User: The target is a MaoC-like dehydratase from Alphaproteobacteria.

Target sequence: MAGRHFDEWQVGDKLTHEIRRTVTEADNLFFTVMTHNPQPLHLDVEAARESEFGQILVNGTYTFSLMVGLSVGDTTLGTLVANLGYDKLVMPKPVFIGDTLHATSEVIALRESKSRPDTGIVTFLHEAVNQRGEVVCRCERSALLKKSA

Starting minibinder: MSLREQLEQTLDQLIDAMRRGDDRAWNRALDAFKDVLQQLDAQGFDFRSAPRVRRKEAALARAMLEARQQ

Computed backbone of the complex, before any changes:
Amino acid sequence: MAGRHFDEWQVGDKLTHEIRRTVTEADNLFFTVMTHNPQPLHLDVEAARESEFGQILVNGTYTFSLMVGLSVGDTTLGTLVANLGYDKLVMPKPVFIGDTLHATSEVIALRESKSRPDTGIVTFLHEAVNQRGEVVCRCERSALLKKSA
Amino acid sequence: MSLREQLEQTLDQLIDAMRRGDDRAWNRALDAFKDVLQQLDAQGFDFRSAPRVRRKEAALARAMLEARQQ
Repeated sequence: MAGRHFDEWQVGDKLTHEIRRTVTEADNLFFTVMTHNPQPLHLDVEAARESEFGQILVNGTYTFSLMVGLSVGDTTLGTLVANLGYDKLVMPKPVFIGDTLHATSEVIALRESKSRPDTGIVTFLHEAVNQRGEVVCRCERSALLKKSA
Repeated sequence: MSLREQLEQTLDQLIDAMRRGDDRAWNRALDAFKDVLQQLDAQGFDFRSAPRVRRKEAALARAMLEARQQ
């Protein structure tokens, strides 16, 4: 367990998360089918070949889910009460099968919770970065965290 | 049965379940699909060399699109 309590964070704290994931065909295929997304760009090699991308485009919501998941172990594991929301989700660059992704997080805001005084809200800027150093996903996650005793 | 043939079978089962609107059959096929995909990943399976799988992936996408038009 490596999460921090609300009072253990400062604005400007940055982490580069250690776990990397090379996106496989199975990752994209399973996630897309499991979530009922019929988009040929993610599933149909011939349709994707004819697209501007020229190959299967990895489902952006998979990339988003992976980015958040890669961040949990050393941010909010064991200290999270709930995620309150995600803002400004963007995919600046495409992701393809075989890309290796890692994530970074920065604390961009802290605020006390008046309604829940044993908690506080941390806003993380999360980014997913590929093997070329390009940002492929970014969002702002607001997390309700426990305070330390 | 080979893992590729198992993958083909699970894709057929997903297609059929989607066309019939059978959620229980879909969930069973999805569990089998997950298991087969995990094993294929562990072996480094090359999807580029599996044209029947590719055709079934496209067929599944069509079945999912058609179900939304009902």

Reply: Every structure and outcome here is computed, and none has been measured in an experiment.

User: What does F33W do to the binder?

Reply: The variant ranks far worse. The binder's Phe33, in helix 2, lies against the target's Leu29, Phe30 and Val33, but with tryptophan there is no reliable model of the complex. The larger ring may not fit this hydrophobic patch.

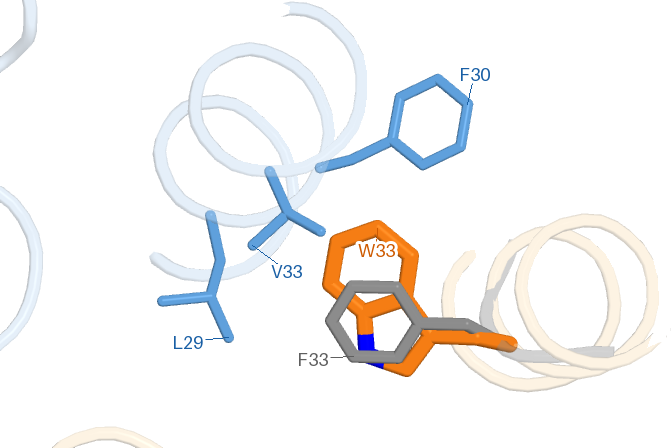
F33W, with the old side chain in gray, the new one in orange and the target's Leu29, Phe30 and Val33 in blue. These views use one predicted model apiece and draw its polar contacts as dashes; the text goes by what most predictions agree on, which may be fewer bonds.

User: What about L65E?

Reply: Predicted affinity falls. Leu65, in the binder's helix 3, touches the target's Pro38, and the glutamate variant cannot be placed with confidence. A charge is probably a poor partner for the nonpolar proline ring.

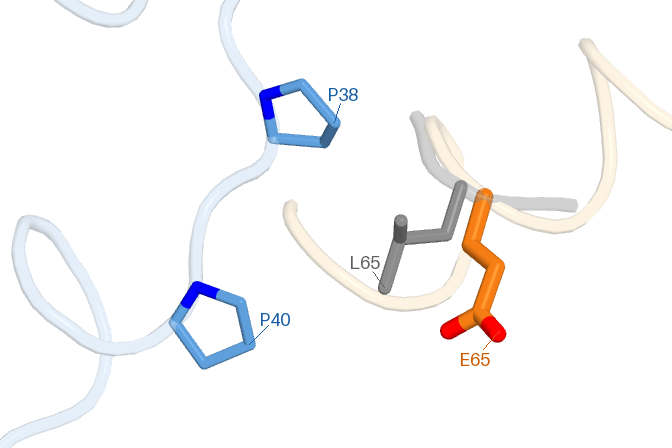
L65E laid onto the earlier design's pose, near the target's Pro38 and Pro40.

User: And L30I together with M64W?

Reply: The pair is computed to be very unfavorable. The binder's Leu30 meets the target's Phe30 and Met34, while its Met64 lies along the target's loop at His36, Asn37 and Pro38. The variant's binding mode is uncertain. Either isoleucine's branching or tryptophan's bulk could be responsible.

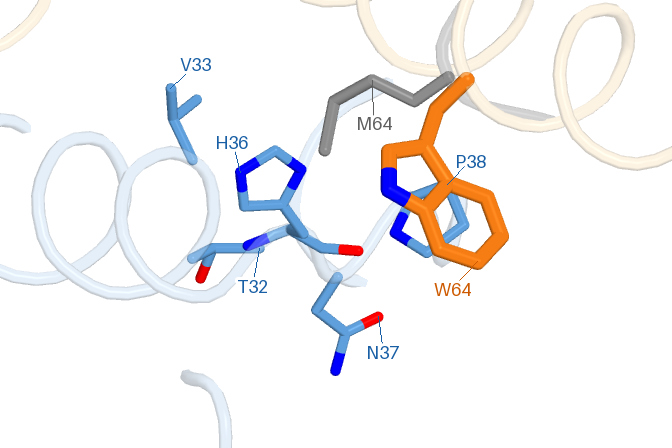
M64W with the target's Thr32, Val33, His36, Asn37 and Pro38.

User: How does K34P fare?

Reply: It ranks worse. Proline keeps the lysine's contact with the target's Phe30, but the binder's Leu30 loses its own contact with that ring. Proline has no backbone NH and may kink helix 2 enough to shift Leu30.

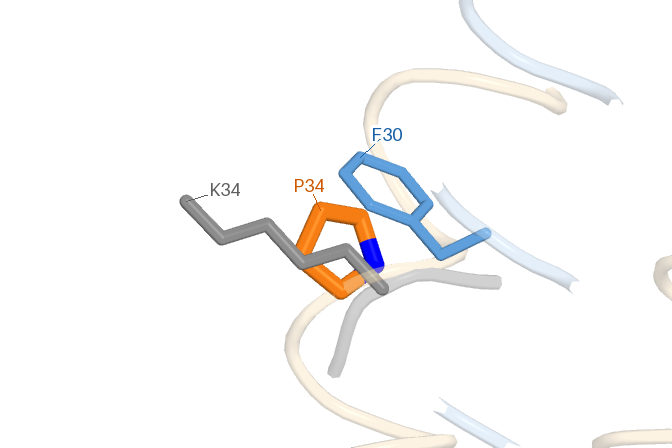
K34P beside the target's Phe30.

User: What happens with W26G?

Reply: Predicted affinity falls sharply. Trp26, in the binder's helix 2, covers the target's Val33 and His36, and with glycine the model finds no convincing placement. Losing the ring probably strips away much of that nonpolar contact.

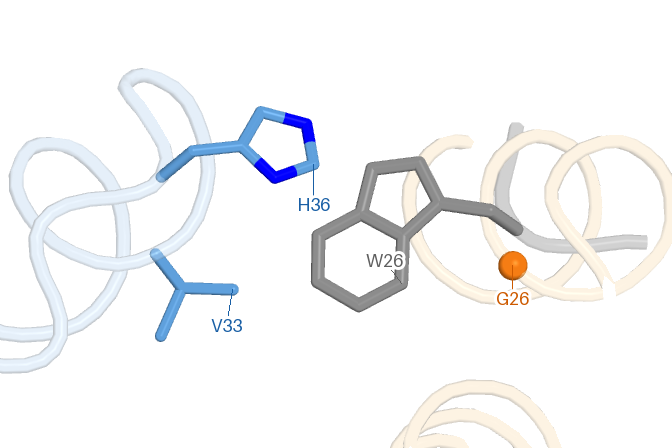
W26G with the target's Val33 and His36.

User: What about combining L37I and L60V?

Reply: That variant ranks much worse. The binder's Leu37 rests on the target's Ala26 and Phe30, and its Leu60 on the target's Val33. No dependable complex emerges. Both replacements branch close to the backbone, which may spoil the fit, but their effects can't be separated.

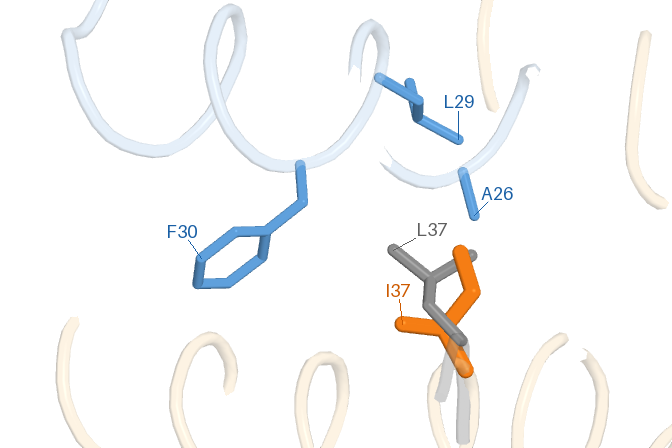
L37I with the target's Ala26, Leu29 and Phe30.

User: And L37A alone?

Reply: It is computed to be strongly unfavorable, and the docking is again uncertain. A methyl group is probably too short to fill the space leucine occupies against the target's Ala26 and Phe30.

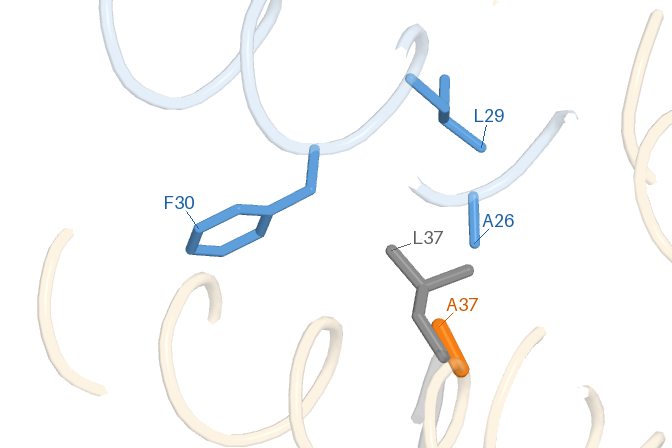
L37A laid onto the earlier design's pose, near the target's Ala26, Leu29 and Phe30.

User: What do E57R and R68Q do together?

Reply: Predicted affinity rises, and this becomes the working design. Both positions are in helix 3. The binder's Glu57 sits near the like charge of the target's Glu25, whereas Arg57 forms a salt bridge with it. Arginine also keeps the contact with the target's Leu29 and reaches its Leu43, hydrogen bonding to that residue's backbone. The binder's Gln68 stays against the target's Pro38 and adds a hydrogen bond to the backbone of its His36.

Elsewhere, the binder's Asp41 leaves the like-charged target Asp27 and meets Ala26, its Arg48 reaches the target's Val45, and its Arg54 loses a salt bridge to Glu25. Turning repulsion into attraction plausibly helps, though neither substitution can be credited alone.

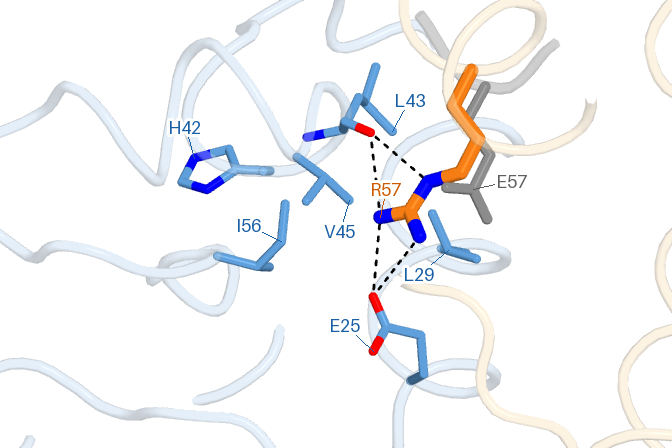
E57R with the target's Glu25, Leu29, His42, Leu43, Val45 and Ile56.

User: How about L30Y with M64N?

Reply: This ranks far below the working design, with no trustworthy placement on the target. Tyrosine may crowd the target's Phe30 and Met34, or the short, polar asparagine may fail to cover its loop from His36 to Pro38. Either could account for the result.

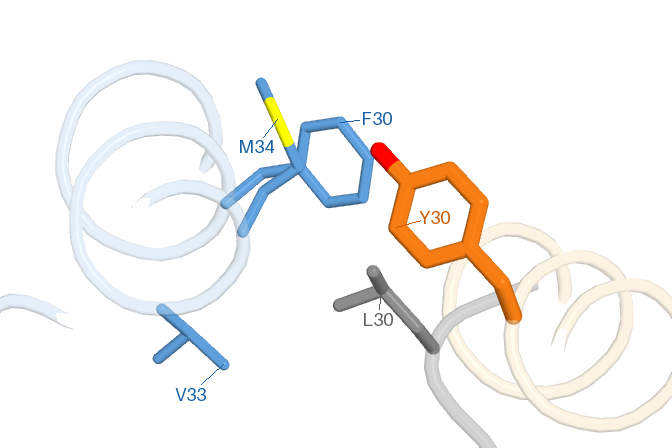
L30Y laid onto the earlier design's pose, near the target's Phe30, Val33 and Met34.

User: What does R48Q do?

Reply: Predicted affinity rises greatly, so the substitution joins the working design. In the binder's loop between helices 2 and 3, Arg48 touches only the target's Val45. Gln48 keeps that contact and also lies against the target's Glu25, hydrogen bonding to it. The shorter amide seems better placed to reach that glutamate, and the gain comes even though the binder's Asp41 loses its hydrogen bond to the target's Thr24.

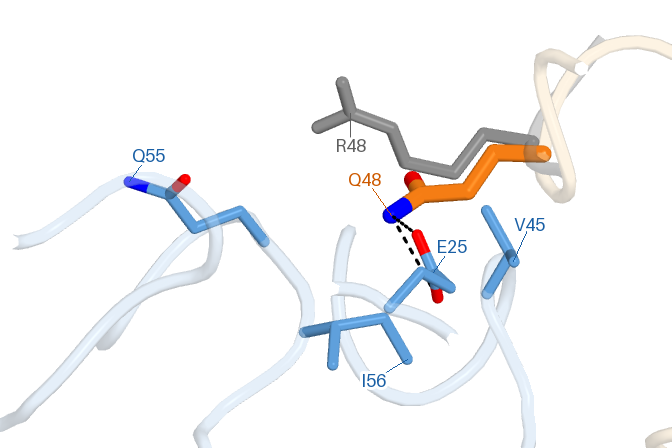
R48Q with the target's Glu25, Val45, Gln55 and Ile56.

User: And L65M?

Reply: The ranking is essentially unchanged, and Leu65 stays. Methionine touches the target's Pro38 just as leucine does. Given the glutamate result, nonpolar character seems to matter here more than exact shape.

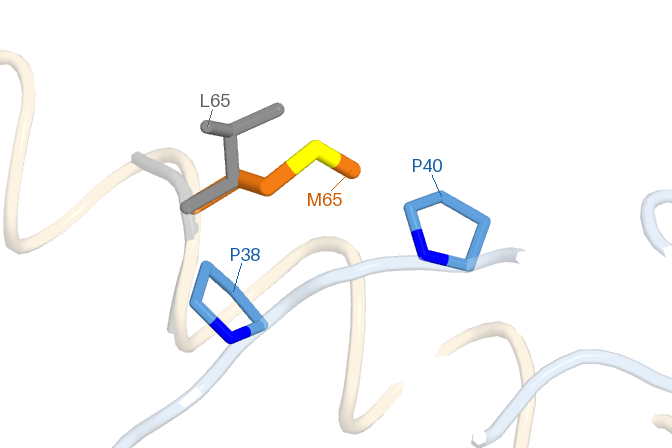
L65M near the target's Pro38 and Pro40.

User: What about L37Q?

Reply: It ranks far worse. In the working design, the binder's Leu37 contacts the target's Leu29 and Phe30. Glutamine gives up both and touches Ala26 instead, probably because a polar amide suits that greasy surface poorly.

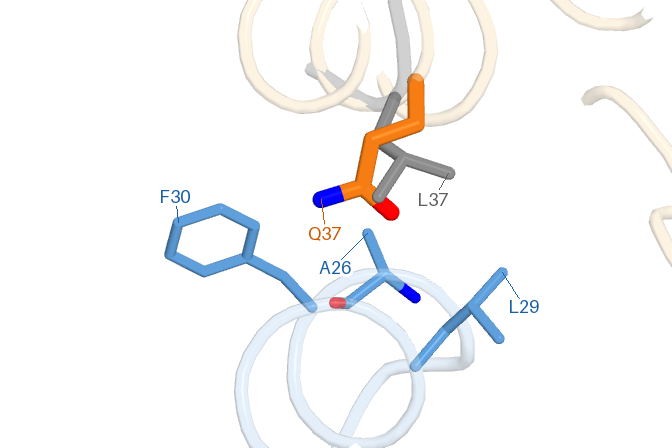
L37Q with the target's Ala26, Leu29 and Phe30.

User: And L37Y?

Reply: Predicted affinity falls steeply, and the complex can't be modelled reliably. Tyrosine may be too large for the space by the target's Leu29 and Phe30. With alanine and glutamine also faring badly, the site appears to need both leucine's size and its hydrophobicity.

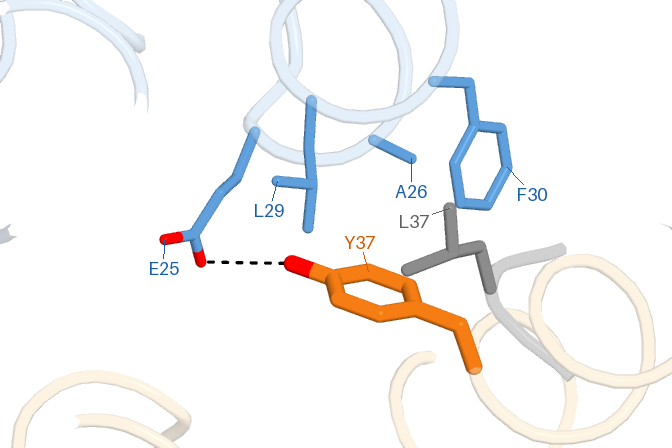
L37Y with the target's Glu25, Ala26, Leu29 and Phe30.

User: How does Q68L compare?

Reply: It is computed to be unfavorable. Leucine cannot make glutamine's hydrogen bond to the backbone of the target's His36, and it only grazes Pro38. The binder's Phe47 also loses a contact with the target's Leu29. This suggests that the hydrogen bond is worth keeping.

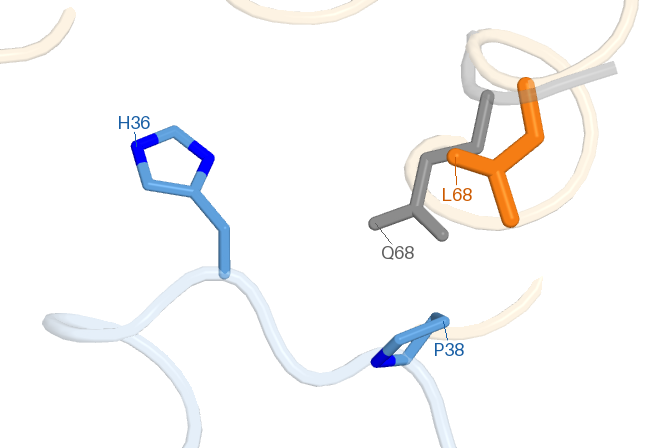
Q68L with the target's His36 and Pro38.

User: What happens with R57I?

Reply: The variant ranks worse. Isoleucine still meets the target's Leu29 and Leu43, but the salt bridge to Glu25 and the hydrogen bond to the Leu43 backbone are gone. The binder's Gln48 also loses its hold on the target's Glu25 and Val45, and its Asp41 is again close to the target's Asp27. Arginine's charged tip thus appears to support the surrounding polar network.

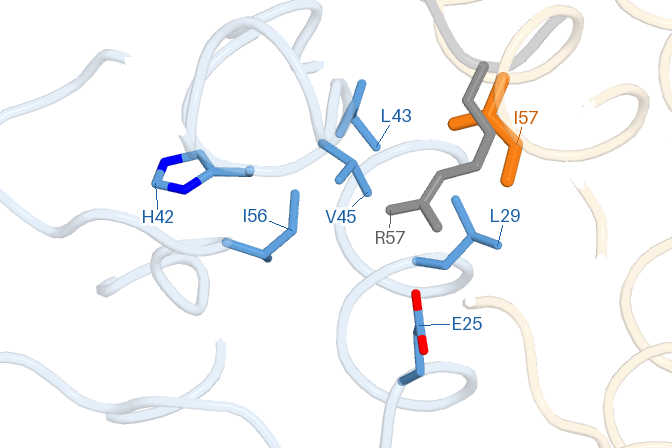
R57I with the target's Glu25, Leu29, His42, Leu43, Val45 and Ile56.

User: What about A58L?

Reply: Predicted affinity falls a long way. In helix 3, both alanine and leucine touch the target's Asp44, so the contacts don't explain the drop. There may be little room for a bulky nonpolar group beside that acid.

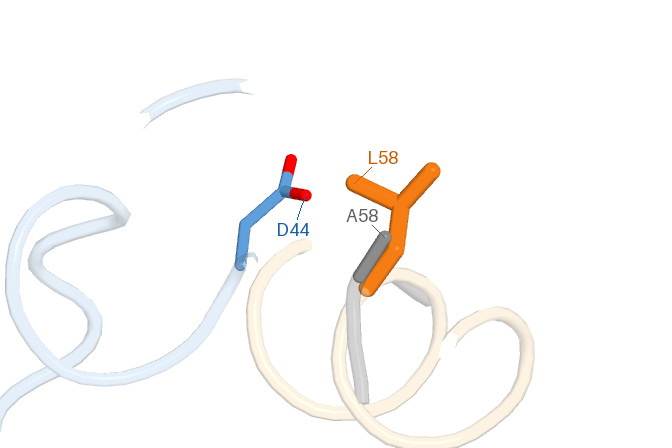
A58L beside the target's Asp44.

User: And K34G?

Reply: It ranks better and is carried into the working design. Lysine lies against the target's Phe30, while glycine hardly reaches it, and the binder's Phe47 loses its contact with the target's Leu29. These losses don't account for the gain, though they suggest the lysine side chain is dispensable.

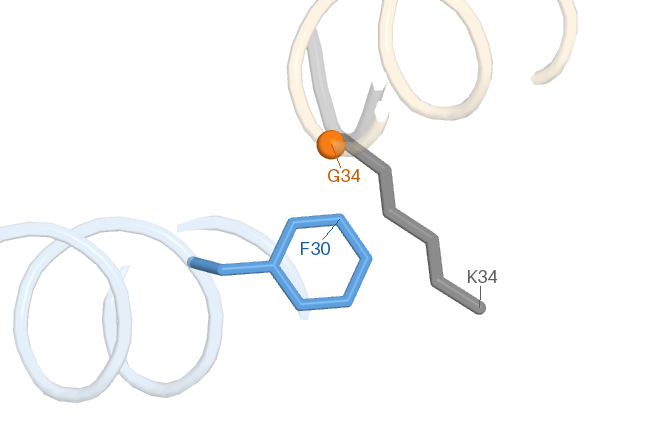
K34G beside the target's Phe30.

User: What does A61S do?

Reply: Predicted affinity is about the same, so Ala61 remains. Serine, in helix 3, keeps the contact with the target's Leu43 and adds a hydrogen bond to the backbone of its Pro38. The cost of taking a hydroxyl out of water may cancel that bond's benefit.

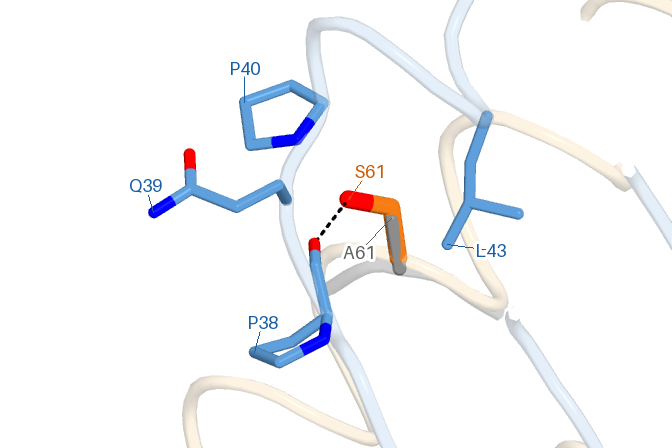
A61S with the target's Pro38, Gln39, Pro40 and Leu43.

User: How about F47L?

Reply: The substitution is computed to be unfavorable, and Phe47 stays. At this loop position, both residues touch the target's Glu25, but with leucine the binder's Asp46 comes close to that like charge. The aromatic ring may hold the loop in a shape that keeps the acids apart.

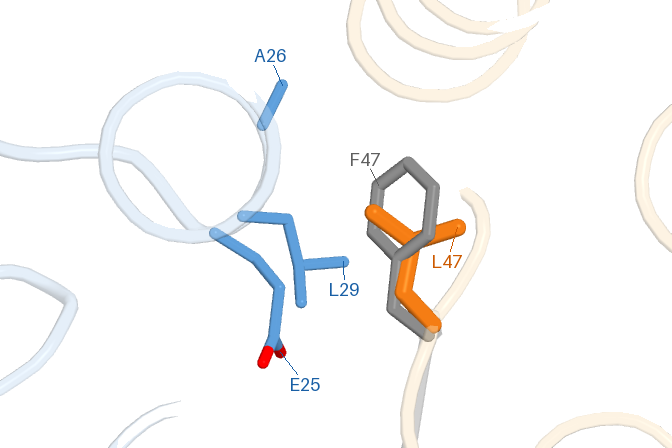
F47L with the target's Glu25, Ala26 and Leu29.

User: Which design is best overall?

Reply: The one carrying K34G, R48Q, E57R and R68Q. It ranks far better than the start, and its interface is predicted with confidence.

Final sequence: MSLREQLEQTLDQLIDAMRRGDDRAWNRALDAFGDVLQQLDAQGFDFQSAPRVRRKRAALARAMLEAQQQ

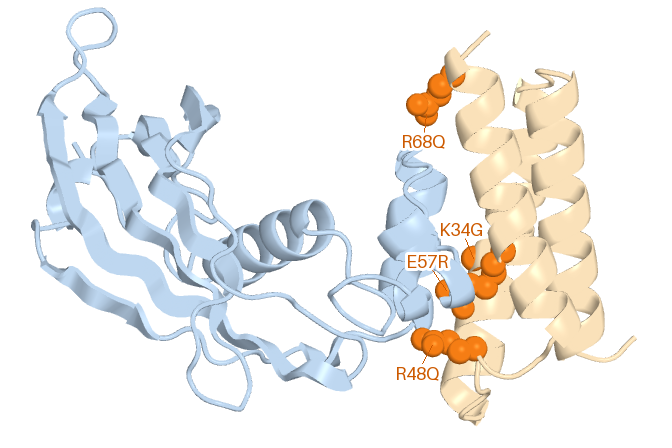
The final complex, with the target in pale blue, the binder in pale orange and the side chains that differ from the start as orange spheres.

User: What does this target want from a binder?

Reply: The predictions favor closely fitted hydrophobic side chains over the target's Leu29, Phe30, Val33 and Met34, with the binder's Trp26, Phe33 and Leu37 each preferred to the replacements tried. The binder's Leu30, Leu60 and Met64 also line the interface, though they were changed only in pairs.

Around the target's Glu25, the favored binder residues are Arg57 for a salt bridge, Gln48 for a hydrogen bond and the aromatic Phe47. Along the target's loop from His36 to Pro38, they are Gln68, which bonds to the backbone, and leucine or methionine at position 65. Small residues suit the binder elsewhere: glycine at 34, alanine at 58, and alanine or serine at 61.

The predictions argue against acids near the target's Glu25 or Pro38. On the binder, they also disfavor proline at 34, extra bulk at 33, 37 or 58, tiny side chains at 26 or 37, a polar one at 37, and purely nonpolar ones at 57 or 68.